Fitting a helical minibinder to zinc D-Ala-D-Ala carboxypeptidase

The chemical problem at this site is to cover an exposed, partly greasy helix while accommodating the polar groups and aromatic loop residues around it. The target is zinc D-Ala-D-Ala carboxypeptidase, possibly just one domain of it, and the binder is an 86-residue helical miniprotein.

Target sequence: MNTAHFKEKEFACKCCGETKPNSELMAVLQLVRLHFNKPVVITSSYRCQKHNKAVGGASKSKHLEGIAADIQVKDIEPMEVYHLLDSIFPNHYGIGSYKTFTHIDVRPTKARW

Starting binder: QSLPERVEDLFQMIFAVIDLYAQLPDNPRLRRRAVMIIIAILRLNLRVIEGKGNPRKERANRREVRKIRRQIRRLRRDVRAALRAQ

A model of the two together, with the target as the first chain:
Amino acid sequence: MNTAHFKEKEFACKCCGETKPNSELMAVLQLVRLHFNKPVVITSSYRCQKHNKAVGGASKSKHLEGIAADIQVKDIEPMEVYHLLDSIFPNHYGIGSYKTFTHIDVRPTKARW
Amino acid sequence: QSLPERVEDLFQMIFAVIDLYAQLPDNPRLRRRAVMIIIAILRLNLRVIEGKGNPRKERANRREVRKIRRQIRRLRRDVRAALRAQ
């Protein structure tokens, strides 16, 4: 699944190249891209079990399910991306802010960190 | 129509809005309209899931889908007009 701003390969596991496409995640990232009108880099999305273990990811990481992305938006602080997503979806999704990136996943519940 | 089919329809609407925006990427007015429509659709998707099995909520959600489809048609018309004016 490809859009004007994202190719499926950008969501691929960095170690094996496999993908688990998710339309909801893609649509949320498209929203971020259009809102800020700045390039969005996906630093990590789908992780196979081998890769997730190698990078120290949790055994139940949403990256394993193919519904999560760690993103950077050019010239936009991770906390600003966090606040946008939290303001639009105050009662849904997993959203986390880190020093260098923002985590978003389209889980059916709410999680913040 | 099944829940998965309804959800897929909503994402196709989002992708249609993105395609329209891609024709005029440096237009702030169209960008704002596209963003607001995409927000509306994503929020509606959450309500469609939460309202499954509730006839009143399902009817309200169907009305919202029709409203958003009209907004997309108007956006498409405005994009085409802007392209003809170039």

All structures here are computed, and every change in binding is a model's judgment of a predicted interface, with nothing measured. The binder's first two helices lie against the target helix that carries A27, L31 and L34, and its second helix reaches on to the target's I88, F89, H92 and Y93. Swaps are always in the binder. Each mutant is built on and compared with the current lead, initially the starting binder.

The first mutant swaps R to Q at position 6, a first-helix residue with no steady hold on the target. Predicted binding is essentially unchanged. Q6 makes no contact either, so this charge seems to matter little, and the swap is dropped.

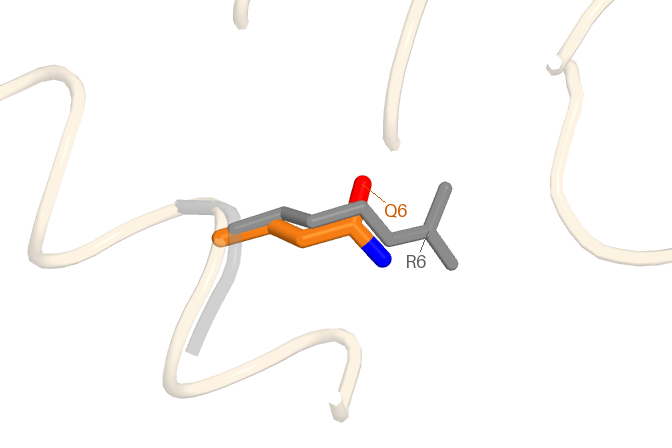
R to Q at position 6, with no target residue near enough to draw; close-ups show the old side chain in gray, the new one in orange and target residues in blue. These views use one predicted model apiece and draw its polar contacts as dashes; the discussion ignores those that don't recur across predictions.

Next is R to W at position 43, in the second helix, where the arginine rests on the target's I88 and hydrogen-bonds to its backbone. The mutant is a poorer predicted binder. W43 keeps both interactions and adds the target's F89, while the first helix gains contacts too. These additions do not explain the loss. R43 stays.

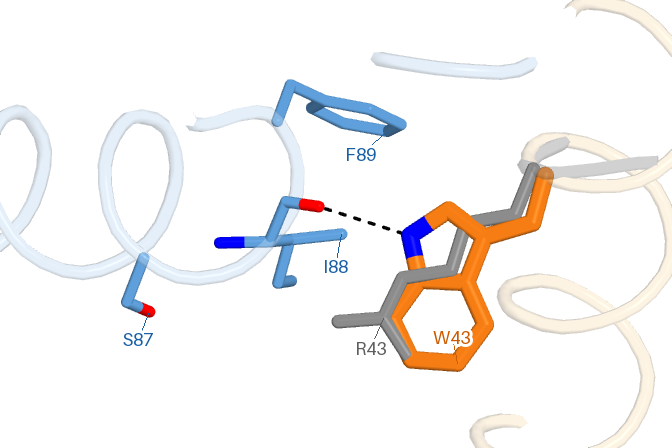
R to W at position 43, beside target S87, I88 and F89.

Two swaps follow, R to P at position 29 in the second helix and K to P at position 52 in a loop, neither at a contact position. The result is level with the current lead. The prolines also stay off the target and appear to be tolerated, but are not kept.

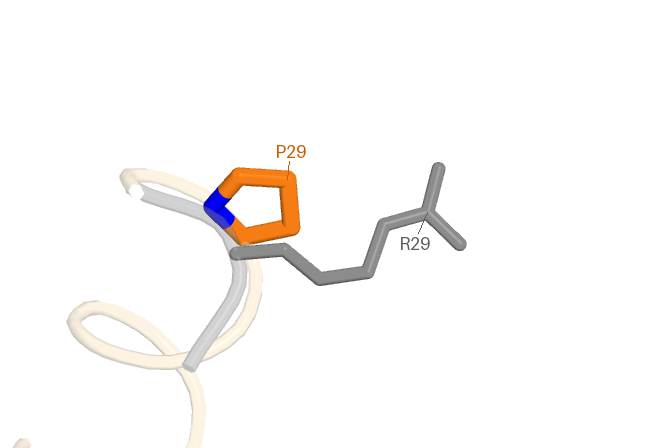
R to P at position 29, with no target residue close enough to show.

The next mutant combines L to P at position 42 with L to H at position 46. On the second helix, L42 sits against the target's A27, V28, L31 and F89, and L46 against F89, H92 and Y93. The predicted loss is large, and the model finds no convincing bound arrangement. Proline may disrupt the helix, and histidine makes a greasy contact more polar, but their effects cannot be separated. Both are discarded.

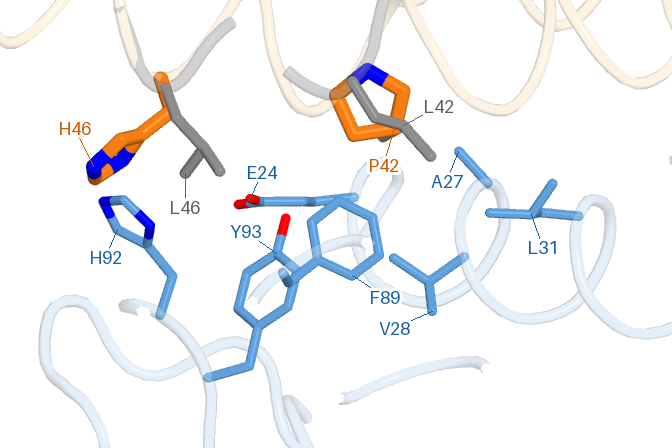
L to P at position 42 and L to H at position 46, laid onto the earlier design's pose near target A27, V28, L31, F89, H92 and Y93.

N to D at position 27, a loop residue clear of the target, is paired with R to W at position 43, the contact to target I88. This mutant underperforms in silico and is set aside. D27 touches nothing, and the contacts match those with W43 alone, suggesting that the tryptophan again accounts for the loss.

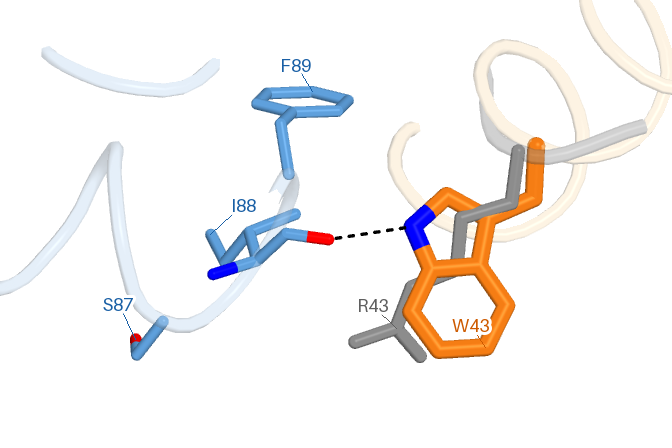
R to W at position 43, with target S87, I88 and F89.

Now come Y to H at position 21 and I to L at position 38. Y21, in the first helix, touches the target's H5 and L34 and hydrogen-bonds to N37; I38, in the second, touches L31. The mutant is a better predicted binder and becomes the current lead. H21 retains only L34, L38 still meets L31, and the binder's R31 gains a hydrogen bond to the target's L34 backbone. The helices may settle more comfortably, though neither swap can be credited alone.

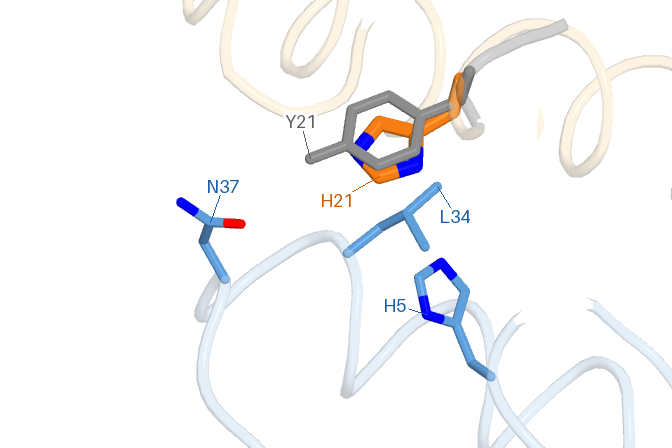
Y to H at position 21, near target H5, L34 and N37.

R to M at position 43 comes with L to M at position 46, changing the contacts to the target's I88 and to F89, H92 and Y93, respectively. A large predicted loss follows, and the pair is rejected. M46 keeps the same partners, but M43 trades I88 for F89, and the binder's L38 and L42 leave target L31. Methionine cannot supply arginine's hydrogen bond to the backbone, which may contribute.

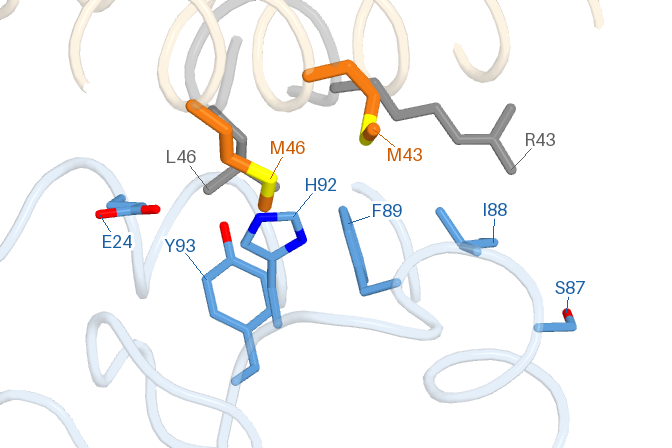
R to M at position 43 and L to M at position 46, among target E24, S87, I88, F89, H92 and Y93.

F to V at position 11 replaces a first-helix ring lying across the target's S23, E24 and A27. The mutant underperforms in silico. V11 reaches only S23, so valine is probably too short to cover this patch. F11 remains.

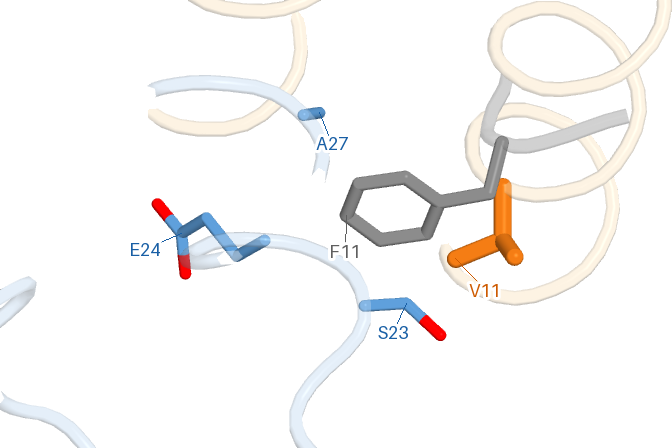
F to V at position 11, against target S23, E24 and A27.

The next pair is R to Q at position 31 and L to T at position 46. R31, in the second helix, hydrogen-bonds to the backbone of target L34 and H35 and touches N37, while L46 meets F89, H92 and Y93. This is a much poorer predicted binder and goes no further. Q31 loses contact and T46 holds only H92, despite new hydrogen bonds elsewhere. Threonine, short and less comfortable in a helix, plausibly covers the aromatic patch badly, though it is not tested alone.

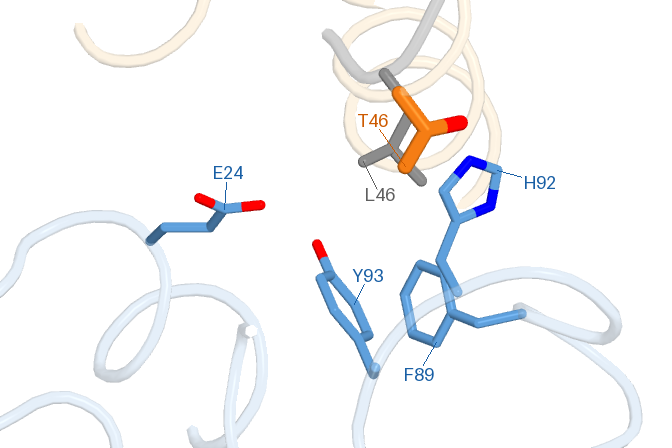
L to T at position 46, near target E24, F89, H92 and Y93.

M to E at position 13 alters a first-helix residue with no lasting target contact. It brings a predicted gain and joins the current lead. E13 does not touch the target either, but the binder's E8 and Q12 now hydrogen-bond to target S23, and F15 rests on that serine. Binder I14, H21 and L42 lose some packing. The effect looks indirect, perhaps through charge or a shift of the helix.

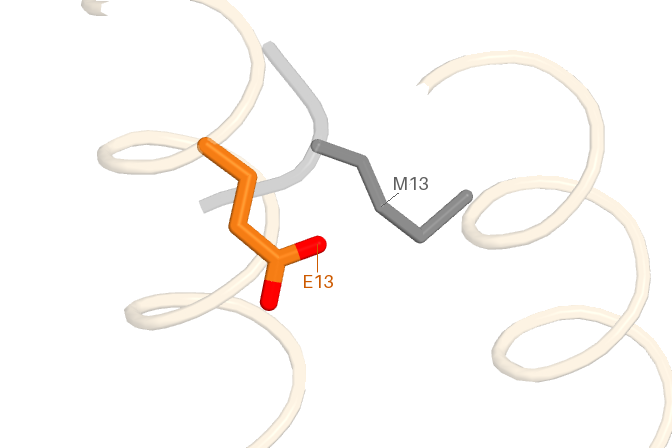
M to E at position 13, with no target residue within drawing range.

E to Q at position 8, which hydrogen-bonds to target S23, is combined with A to R at position 81, away from the interface in the third helix. Predicted binding holds steady, and neither is adopted. Q8 keeps the bond and R81 makes no contact, so the serine apparently accepts a neutral partner.

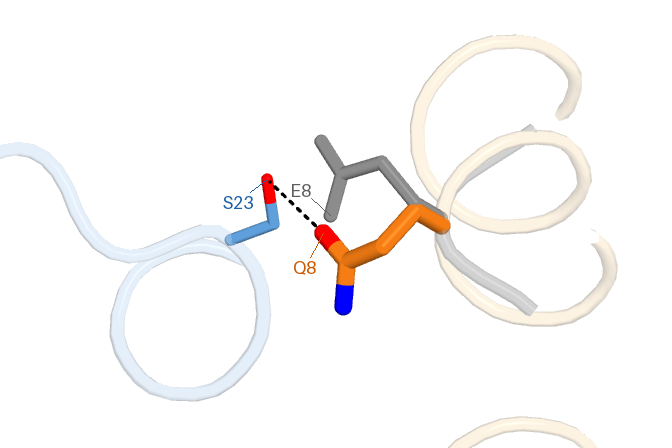
E to Q at position 8, beside target S23.

Another mutant carries D to F at position 19 and L to Y at position 38. In the current lead, the first helix's D19 touches the target's T3 and A4 and hydrogen-bonds to the A4 backbone; L38 lies on A27, Q30 and L31. The mutant underperforms badly in silico and is discarded. F19 makes no contact, Y38 moves to target L34 and H35, and binder E50 loses its bond to H92. The missing polar anchor, tyrosine's bulk, or both could be displacing the binder.

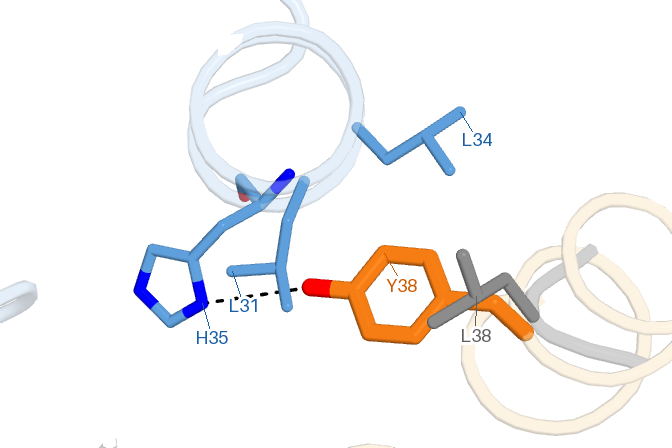
L to Y at position 38, with the old binder laid onto the new pose near target L31, L34 and H35.

L to F at position 46, now touching target H92 and Y93, accompanies E to S at position 50, which hydrogen-bonds to H92 from the second helix. The two designs tie in silico, so the current lead stands. F46 adds target F89 while S50 loses contact. The changes may offset each other, or both may be minor.

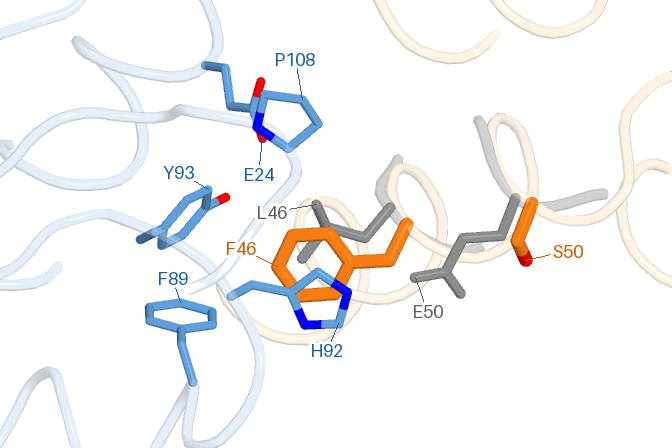
L to F at position 46 and E to S at position 50, near target E24, F89, H92, Y93 and P108.

I to M at position 39 changes a second-helix residue packed against the target's L31 and I88. There is no clear predicted gain or loss. M39 has the same partners, suggesting that either hydrophobic shape will do. I39 stays.

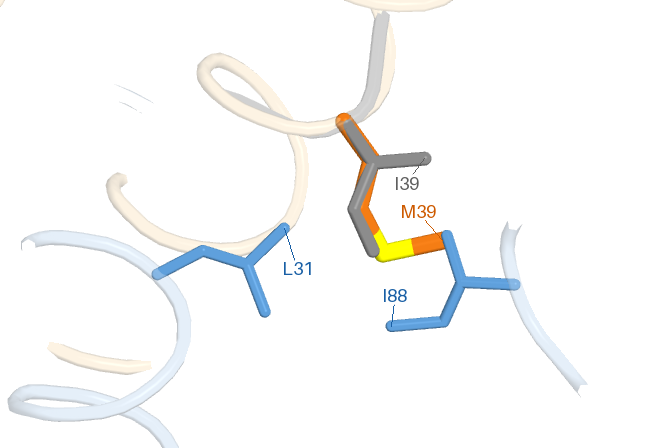
I to M at position 39, with target L31 and I88.

D to N at position 26, a loop residue grazing target N37, comes with L to M at position 46, against H92 and Y93. The mutant is a comparable predicted binder and is not kept. N26 still only grazes, and M46 adds F89. Methionine's tolerance here points toward M43 in the earlier double-methionine loss, although the lead has since changed.

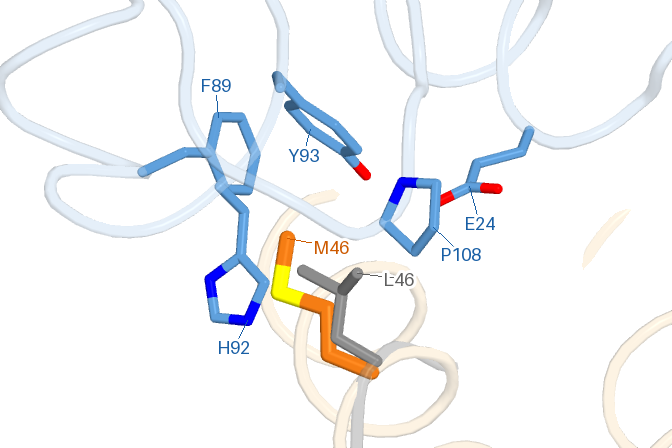
L to M at position 46, among target E24, F89, H92, Y93 and P108.

A to E at position 16, a noncontacting first-helix site, is paired with L to A at position 38, which lies on target A27, Q30 and L31. Predicted binding hardly moves. Neither new residue holds the target, and binder D26 gains a hydrogen bond to N37. The packing of L38 seems dispensable in this combination, but the current lead is retained.

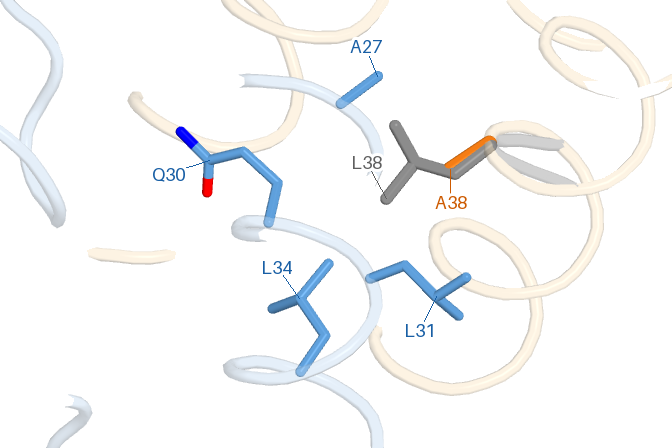
L to A at position 38, near target A27, Q30, L31 and L34.

R to I at position 31 replaces a residue that touches target L34 and N37 and hydrogen-bonds to the L34 backbone. The outcome is a draw in silico, and R31 stays. I31 keeps only the L34 packing, while D26 bonds to N37, perhaps compensating. Arginine thus looks optional, which lends some weight to T46 as the cause of the earlier Q31 and T46 loss.

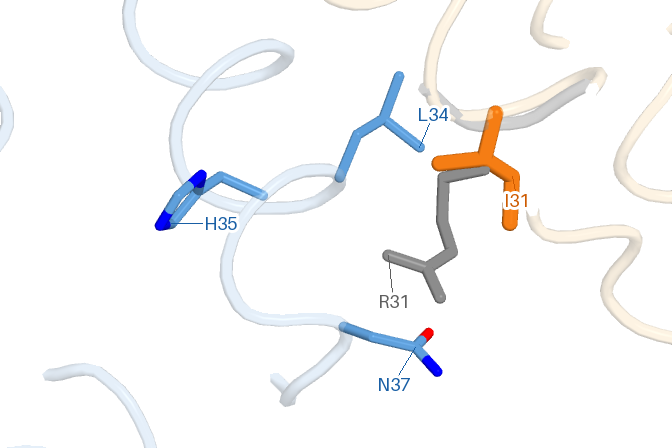
R to I at position 31, beside target L34, H35 and N37.

R to W at position 43 returns, in a lead whose arginine only hydrogen-bonds to the target's I88 backbone. This time predicted binding is about even. W43 preserves the bond and packs against I88 and F89. Its cost apparently depends on the rest of the binder, and it is not adopted.

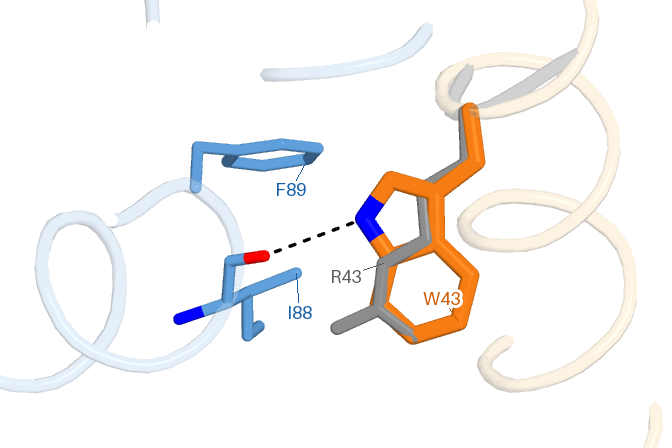
R to W at position 43, against target I88 and F89.

L to Q at position 38 puts an amide where leucine meets target A27, Q30 and L31. The mutant matches the current lead in silico and is not kept. Q38 gives up that packing for a hydrogen bond to target Q30, which suggests the position is exposed enough for a polar group.

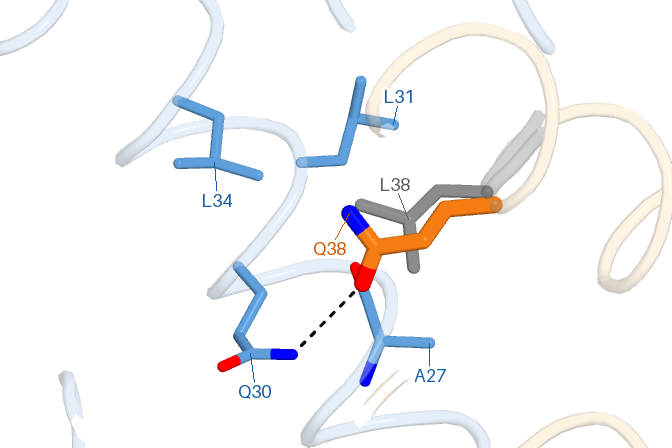
L to Q at position 38, near target A27, Q30, L31 and L34.

The best design carries M to E at position 13, Y to H at position 21 and I to L at position 38, and is a far better predicted binder than the start, with a confidently modelled interface.

Final binder: QSLPERVEDLFQEIFAVIDLHAQLPDNPRLRRRAVMILIAILRLNLRVIEGKGNPRKERANRREVRKIRRQIRRLRRDVRAALRAQ

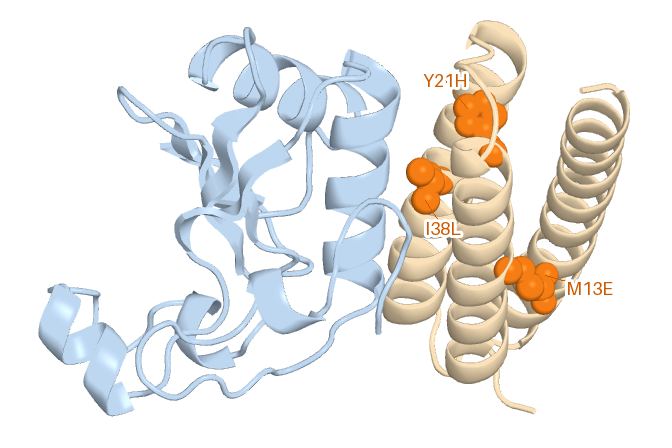
The whole final complex, with the target in pale blue, the binder in pale orange and side chains that differ from the start as orange spheres.

For this target, the predictions favor a hydrophobic face with polar edges. The binder's F11, F15, I18, V35, I39 and L42 cover the target helix. Position 11 does better with a large ring than with valine, and position 39 accepts isoleucine or methionine. Position 46 suits leucine, methionine or phenylalanine against the target's aromatic loop residues, and position 43 favors a donor to the I88 backbone, with arginine the safer choice.

At the edges, the predictions favor glutamate or glutamine at position 8 near target S23, keeping D19 beside the A4 backbone, and glutamate at the noncontacting position 13. H21 and L38 are favored as a pair, although position 38 also tolerates alanine or glutamine, and position 31 isoleucine. They argue against P42 with H46, M43 with M46, Q31 with T46, and F19 with Y38, each tested as a pair, and they do not reward extra contacts alone.